Client: How does a binder grip a surface that mixes aromatic rings with long, positively charged side chains? That is the problem on my target, a bacterial 2-oxoglutarate dehydrogenase E1 component/KDG C-terminal domain-containing protein.

The target sequence is: MAPKSLLRKEAVFSPARALAEGRWQPVLPDTDADPAAVTRLVLCSGKFYYDLVESEHRTKHPETAVARVEQLYPLPVRELRAVVESYPNLTQIVWAQEEPKNSGAWEYIGWRLRKLVEGKIPVDYVGRRRSGSAAEGSKNAHIKNQSLIVDYAFGWQFGK

My starting design, an 80-residue minibinder, is: GLVSDDEFFSSLDATVKEAERLLKDEDADEDDLRAALRKARQLMRDFRESMGDDSPDSIVYRNIKRMRRFLEERLARLAQ

Predicted complex (target, then binder):
């Protein structure tokens, strides 16, 4: 079943597969998530993606998909909409960043994501607060803050 | 002045842990519950000072509000 089977699987019958087999995509979708199970979509950029997907929450939260926005400018609206619409039971989008609110992409992407979903799905923020200067802190504090941000991104709620 | 991000998250983590402990304890001391409530309220003020009108967008802020509500409801039950 060698070469013909591979060509048959690859070439014809999965537009999403053809996009995934391109070497670079404006949005990296979550290929591990079951689309029907997903109710929360976490969007992120950069290396923070790995903090999210390598977290122990990844396997504990099948309702949470993690996708990475590879291209912020210009915003890939069509590709983002396709990812959002691939989840029929989606009830929440979360923009997750490790940067303070005013230093990361939230101030650029947040209202654009809300416009993209036409207000039908809440778009929420998780990340560090506003900072007036370069953040300074111990390595241990940074690691702890990062872990808390990841917990919240996967839907941790007080009293649940 | 603004509380540093490290100070904020350290206080948040400690307050969450204490509030969870107190709310699980049927016999929790009223003074301890009031102290935890004051800390939750201070965390909300510190967050708003930094984030302003954008605070409702934040999952972190909404969780602090949720913690405050649980503490307020517990104290209300103690008062009858």
């Amino acid at each position: 079943m060698a070469p013909k089977s591979l060509l048959r699987k690859e070439a014809v019958f999965s537009p999403a597969r053809a996009l995934a087999e391109g070497r670079w995509q404006p949005v990296l979708p979550d290929t591990d998530a079951d689309p029907a199970a997903v109710t929360r979509l976490v969007l992120c950029s950069g290396k923070f993606y790995y903090d999210l997907v390598e977290s122990e929450h990844r396997t504990k939260h099948p309702e949470t998909a993690v996708a990475r926005v590879e291209q912020l400018y210009p915003l890939p609206v069509r590709e983002l909409r396709a990812v959002v619409e691939s989840y029929p039971n989606l009830t929440q989008i979360v923009w997750a960043q490790e940067e303070p609110k005013n230093s990361g992409a939230w101030e650029y992407i947040g209202w654009r994501l809300r416009k993209l979903v036409e207000g039908k799905i809440p778009v929420d923020y998780v990340g560090r607060r506003r900072s007036g200067s370069a953040a300074e802190g111990s390595k241990n504090a940074h690691i702890k803050n990062q872990s808390l941000i990841v917990d919240y991104a996967f839907g941790w709620q007080f009293g649940k | 002045g603004l509380v540093s991000d490290d100070e904020f998250f350290s206080s948040l983590d400690a307050t969450v842990k204490e509030a969870e402990r107190l709310l699980k304890d049927e016999d929790a001391d009223e003074d301890d519950l009031r102290a935890a409530l004051r800390k939750a309220r201070q965390l909300m003020r510190d967050f708003r000072e930094s984030m302003g009108d954008d605070s409702p967008d934040s999952i972190v802020y909404r969780n602090i509000k949720r913690m405050r509500r649980f503490l307020e409801e517990r104290l209300a039950r103690l008062a009858q």

Consultant: Rings generally suit nonpolar cover, while charged tips need water or polar partners. Every structure and binding effect we discuss is computed, not measured.

Client: The starting design is the current lead, and its Phe8, in helix 1, rests against target Arg129. So if I introduce phenylalanine 8 to glutamate, does binding go down?

Consultant: No, it is predicted to hold steady, so Phe8 stays. Glu8 still touches that arginine and adds a salt bridge, but the arginine loses its bonds to binder Val3 and Asp5. The gain and losses may cancel.

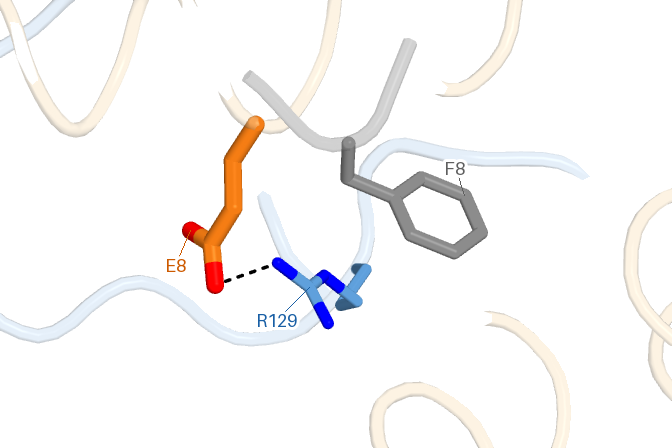
Phenylalanine 8 to glutamate beside target Arg129, with the old side chain gray, the new one orange and the target blue. The close-ups each come from a single predicted structure, whose polar contacts are dashed; the discussion ignores those that don't recur across predictions.

Client: Binder Phe70, in helix 3, touches target Phe158 and Gly159. If we swap phenylalanine 70 to glutamine, does the binder hold on any differently?

Consultant: Not really; the modelled hold is about the same, and the swap is set aside. Gln70 meets only target Phe158, suggesting that the glycine contact is dispensable.

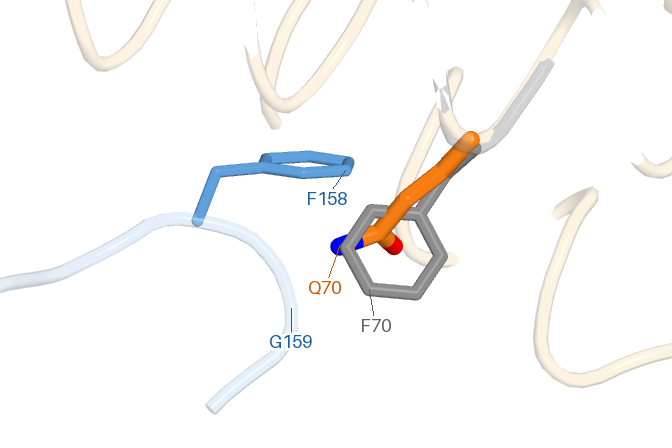
Phenylalanine 70 to glutamine, with target Phe158 and Gly159.

Client: Binder Glu20, in helix 1, also lies against target Phe158. Explain whether glutamate 20 to proline gains or loses affinity.

Consultant: It loses predicted affinity, so Glu20 stays. Pro20 still touches the ring, but proline lacks the backbone hydrogen that helps hold a helix together, and it may disturb helix 1.

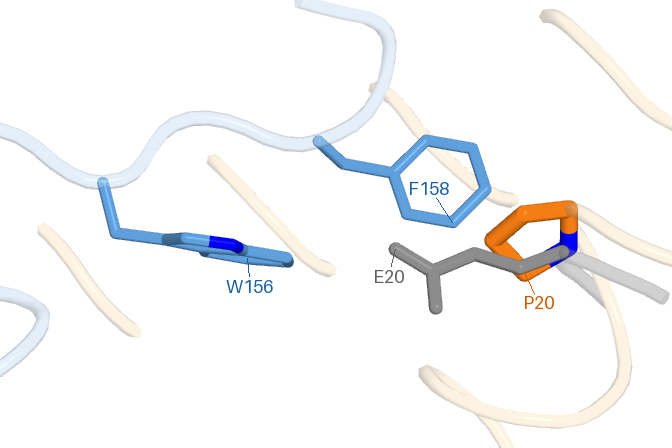
Glutamate 20 to proline, with target Trp156 and Phe158.

Client: Binder Asp57, in the loop before helix 3, touches target Trp106, forms a salt bridge with Arg114 and pairs backbones with Tyr125. How would you characterise the impact of aspartate 57 to tyrosine on the bound state?

Consultant: The modelled bound state is stabilised, and this becomes the current lead. Tyr57 gives up the salt bridge, keeps the backbone pairing and lies against target Trp106 and Arg114. A ring probably suits their flat faces. Elsewhere, binder Ser50 and Asp54 gain hydrogen bonds to target Arg129 and Trp106 respectively, while binder Met51 leaves target Arg129.

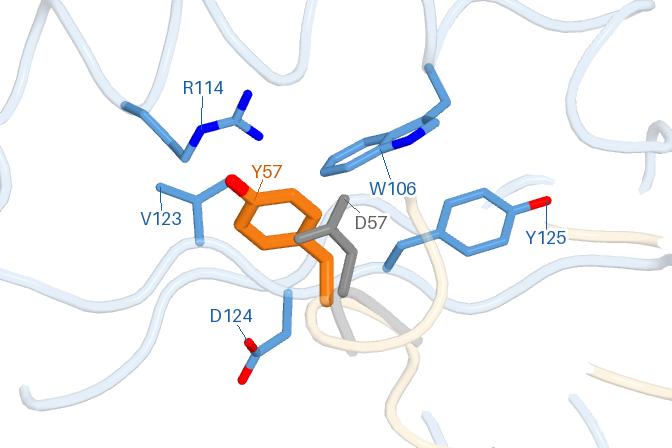
Aspartate 57 to tyrosine, with target Trp106, Arg114 and Tyr125.

Client: Leu2, in the binder's opening loop, only grazes target Arg130. If I introduce leucine 2 to glutamate, does binding go down?

Consultant: No, computed binding holds steady, and Leu2 stays. Glu2 lies along that arginine and forms a salt bridge with it. Near a chain end, such a pair may scarcely repay the cost of shedding water and losing mobility.

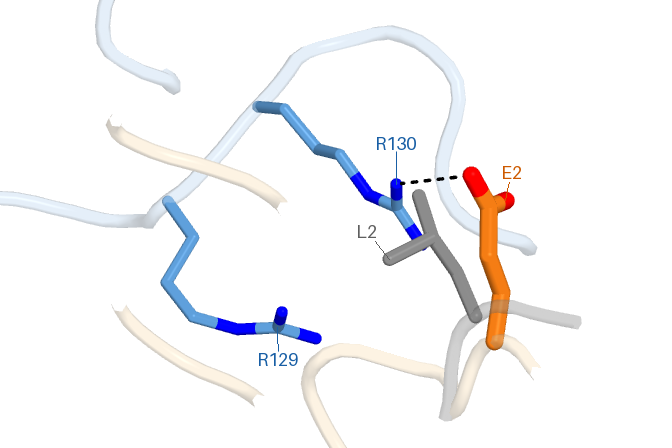
Leucine 2 to glutamate, with target Arg129 and Arg130.

Client: Back to binder Phe70, against target Phe158 and Gly159. With phenylalanine 70 to methionine, does the binder hold on any differently?

Consultant: Not really; the prediction is much as before, and the current lead stands. Met70 keeps both contacts. Together with the glutamine trial, this suggests that the position needs no ring.

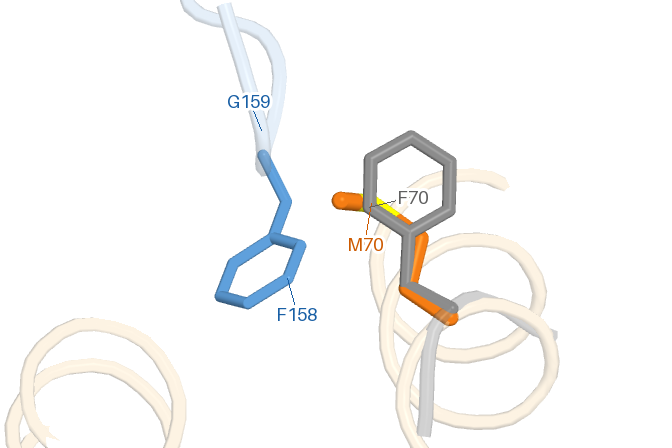
Phenylalanine 70 to methionine, with target Phe158 and Gly159.

Client: Binder Ser58, in the loop before helix 3, just brushes target Tyr125. Does serine 58 to aspartate gain or lose affinity compared with the current lead?

Consultant: It gains predicted affinity and joins Tyr57 in the current lead. Asp58 touches target Tyr125 and Lys101, forming a salt bridge with the lysine. That charge pairing plausibly helps, though other shifts may contribute. Binder Ile59 now reaches target Tyr125 and Val126, and binder Phe9 reaches target Ile149, while binder Met51 leaves target Lys101 and Tyr125.

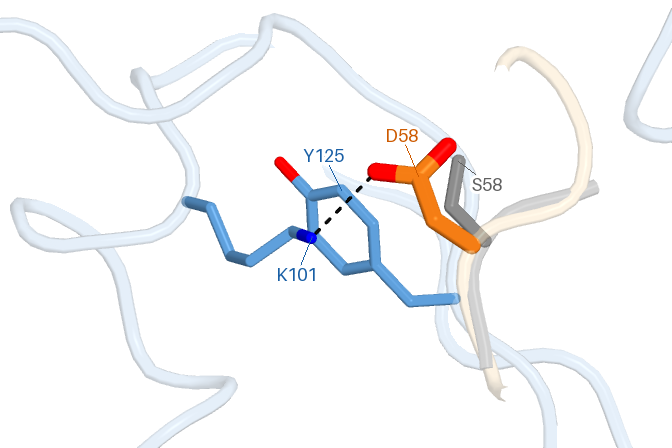
Serine 58 to aspartate, with target Lys101 and Tyr125.

Client: Binder Arg66, in helix 3, touches target Gln157 and hydrogen-bonds to the backbone of target Phe158. How does arginine 66 to glutamine affect the bound state?

Consultant: Its computed stability is essentially unaltered, so Arg66 stays. Gln66 keeps both contacts and adds a hydrogen bond to target Gln157. The positive charge seems unnecessary, and the extra bond may merely replace one to water.

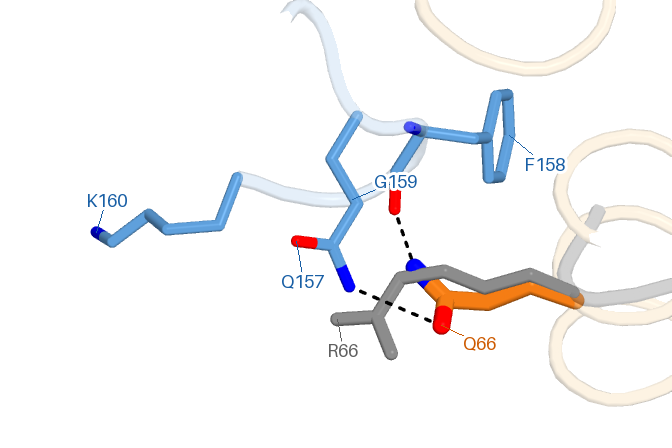
Arginine 66 to glutamine, with target Gln157 through Lys160.

Client: Next door, binder Met67 sits against target Phe158. If I introduce methionine 67 to phenylalanine, does binding go down?

Consultant: Yes, predicted binding drops sharply, and Met67 stays. Phe67 still meets the target ring, but binder Asp58 loses its salt bridge, and binder Phe9 and Asp13 lose touch with target Ile149 and Leu148 respectively. A rigid, bulky side chain here may shift how the whole binder sits.

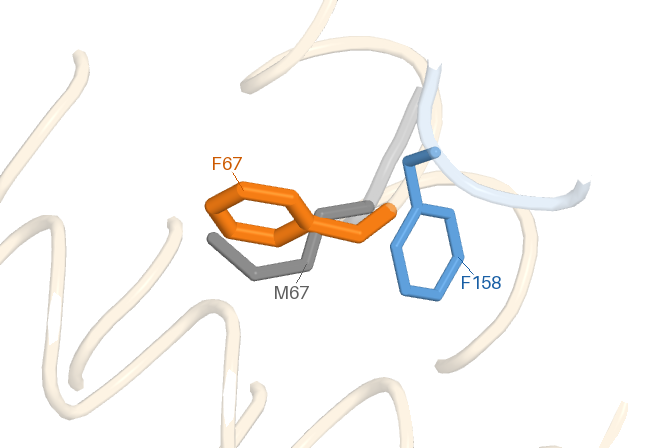
Methionine 67 to phenylalanine, with target Phe158.

Client: Binder Arg66 again, with its contacts to target Gln157 and the Phe158 backbone. If we swap arginine 66 to alanine, does the hold change?

Consultant: Not really; the expected hold is about the same, and the current lead stands. Ala66 loses the hydrogen bond and the glutamine contact, and only skims target Phe158. Those interactions apparently contribute little overall.

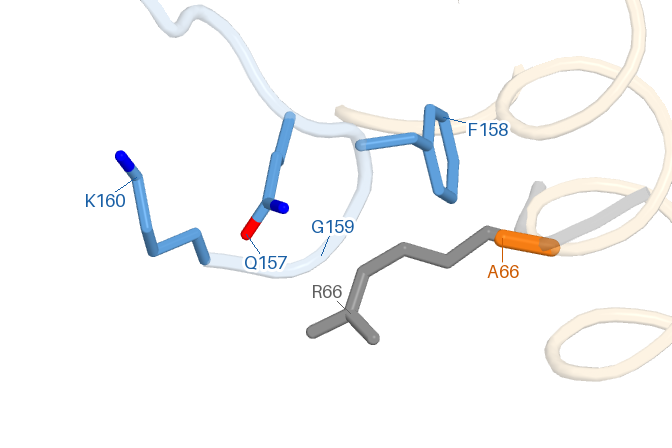
Arginine 66 to alanine, with target Gln157 through Lys160.

Client: Return to binder Glu20, beside target Phe158. Explain whether glutamate 20 to arginine gains or loses affinity.

Consultant: It loses computed affinity, so Glu20 remains. Arg20 still touches the ring, while binder Phe9 loses target Ile149. Arginine suits helices, so helix disruption cannot explain both swaps here. Both remove a negative charge, which may matter, but the contacts do not show why.

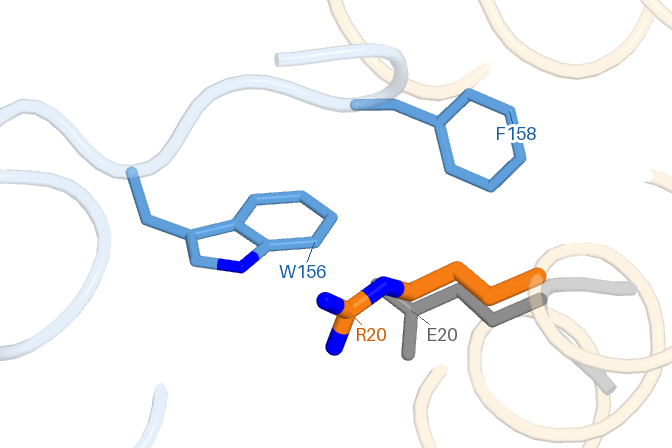
Glutamate 20 to arginine, with target Trp156 and Phe158.

Client: For binder Met67, also against target Phe158, how would you characterise the impact of methionine 67 to isoleucine?

Consultant: The modelled bound state is destabilised, and the swap is dropped. Ile67 keeps the ring contact, but helix 1 loses target Ile149 and Leu148, as with phenylalanine. Methionine's flexible, unbranched chain probably fits where a ring or a branch is awkward.

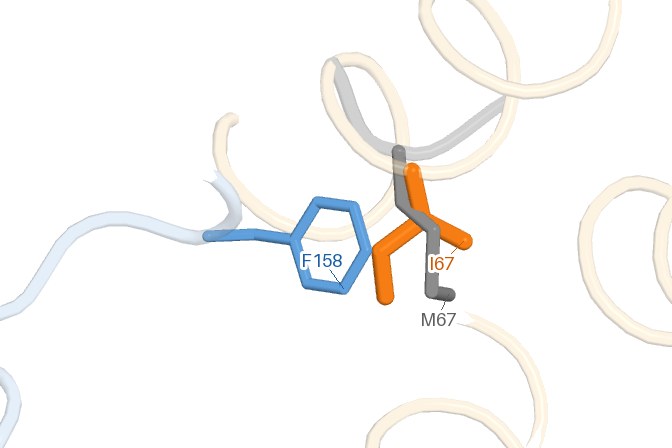
Methionine 67 to isoleucine, with target Phe158.

Client: Binder Tyr57 lies against target Trp106 and Arg114 and pairs backbones with Tyr125. If I introduce tyrosine 57 to histidine, does binding go down?

Consultant: No, it is predicted to hold steady, and Tyr57 stays. His57 keeps those contacts and adds a hydrogen bond to the backbone of target Val123. This fits the idea that a flat ring is the useful feature.

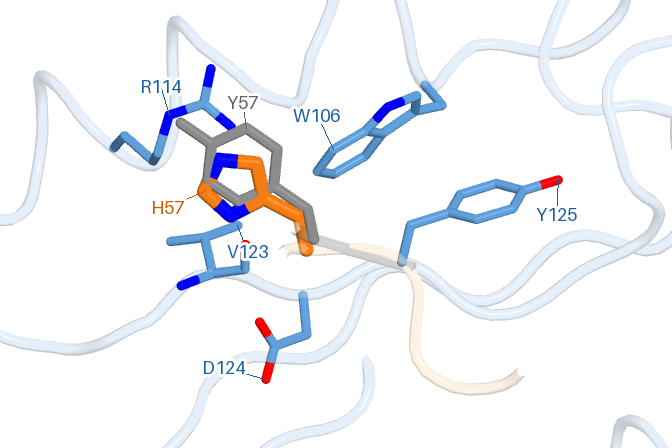
Tyrosine 57 to histidine, with target Trp106, Arg114, Val123 and Tyr125.

Client: Binder Phe47, in helix 2, leans on target Arg129. If we swap phenylalanine 47 to glutamine, does the binder hold on any differently?

Consultant: Yes, it is predicted to hold on better, and this becomes the current lead. Gln47 hydrogen-bonds to the arginine, and binder Asp5 and Phe9 gain contacts with it, although Phe9 leaves target Arg128 and Ile149. An amide may suit this charged neighbour better than a ring, while leaving room for helix 1 to approach.

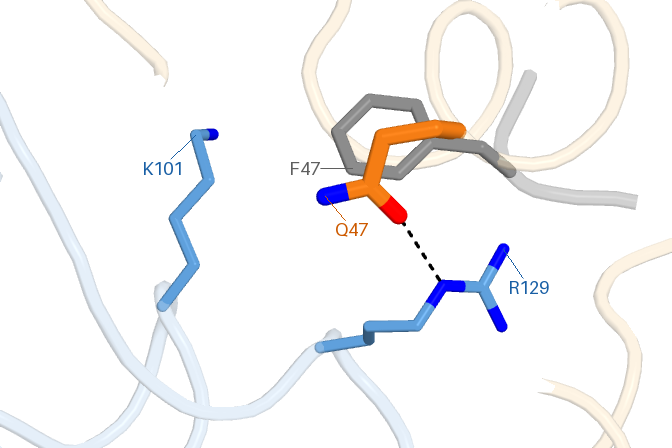
Phenylalanine 47 to glutamine, with target Lys101 and Arg129.

Client: Binder Ile59, in helix 3, nestles among target Val94, Asp124, Tyr125 and Tyr152, and pairs backbones with Tyr125. Does isoleucine 59 to leucine gain or lose affinity?

Consultant: Neither; predicted affinity is roughly conserved, so Ile59 stays. Leu59 keeps those contacts and adds target Val126, while binder Leu12 and Arg66 lose target Tyr152 and Gln157 respectively. The patch seems to accept either branched shape.

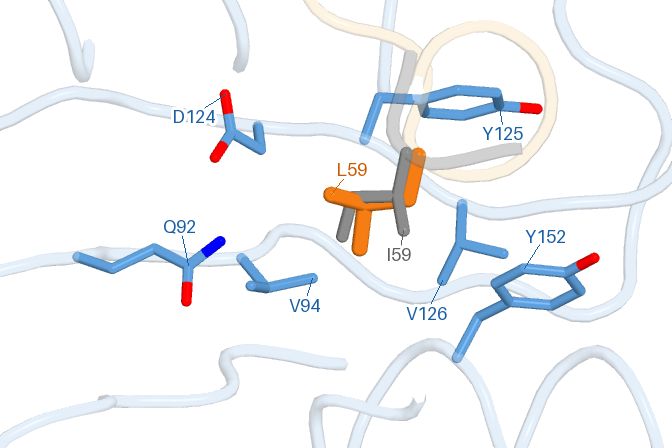
Isoleucine 59 to leucine, with target Val94, Asp124, Tyr125, Val126 and Tyr152.

Client: Binder Asp13, in helix 1, forms a salt bridge with target Lys144. What does aspartate 13 to glutamate do to the bound state?

Consultant: Its modelled stability is about the same, and Asp13 stays. Glu13 keeps the bridge and also rests along the lysine, whose flexibility probably accommodates either length of acid.

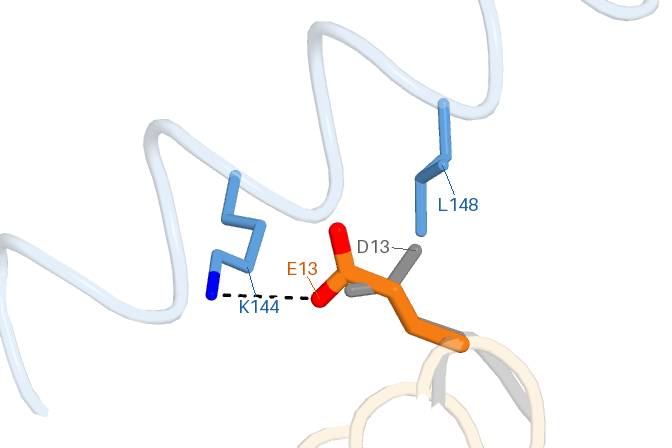
Aspartate 13 to glutamate, with target Lys144 and Leu148.

Client: Binder Leu23, further along helix 1, touches target Phe158. If I introduce leucine 23 to isoleucine, does binding go down?

Consultant: No, computed binding holds steady, and Leu23 stays. Ile23 meets the same ring and presumably offers similar nonpolar cover.

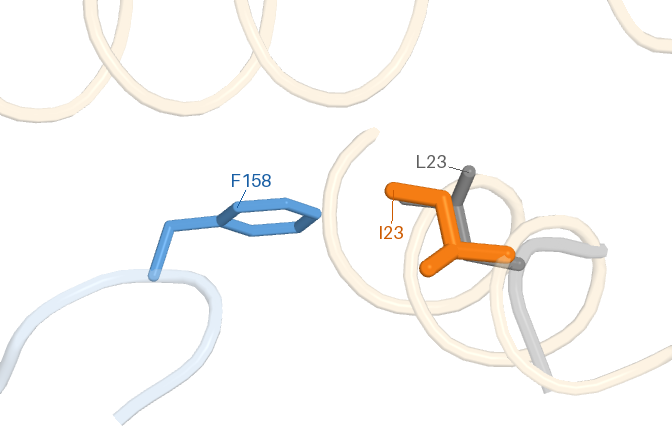
Leucine 23 to isoleucine, with target Phe158.

Client: Which design comes out best overall?

Consultant: The one combining aspartate 57 to tyrosine, serine 58 to aspartate and phenylalanine 47 to glutamine. It is predicted to bind far better than the start, and its interface is modelled with confidence.

Its sequence is: GLVSDDEFFSSLDATVKEAERLLKDEDADEDDLRAALRKARQLMRDQRESMGDDSPYDIVYRNIKRMRRFLEERLARLAQ

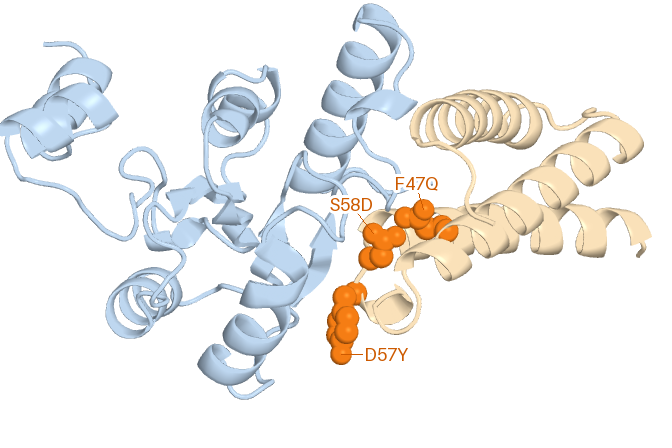
The final complex, with the target pale blue, the binder pale orange and the side chains that differ from the start as orange spheres.

Client: So what does this target want from a binder?

Consultant: In the binder's loop, the predictions favor a ring at 57, tyrosine or histidine, against target Trp106 and Arg114. They also favor aspartate at 58, though its salt bridge to target Lys101 is absent from the final model, leaving the reason uncertain. Binder positions 57 and 59 pair backbones with target Tyr125, and 59 accepts isoleucine or leucine. At binder position 47, a hydrogen-bonding glutamine is favored over phenylalanine beside target Arg129.

Target Phe158 is surrounded by binder Val16, Ala19, Glu20, Leu23, Met67 and Phe70, with binder Asn63 bonding to its backbone, though positions 16, 19 and 63 are untested. Here the predictions favor keeping glutamate at 20 and flexible methionine at 67, and avoiding proline or arginine at the former and phenylalanine or isoleucine at the latter. Binder positions 13, 23, 66 and 70 tolerate the swaps tried, and new salt bridges from 2 or 8 bring no clear predicted gain, so an added contact is best judged alongside what changes around it.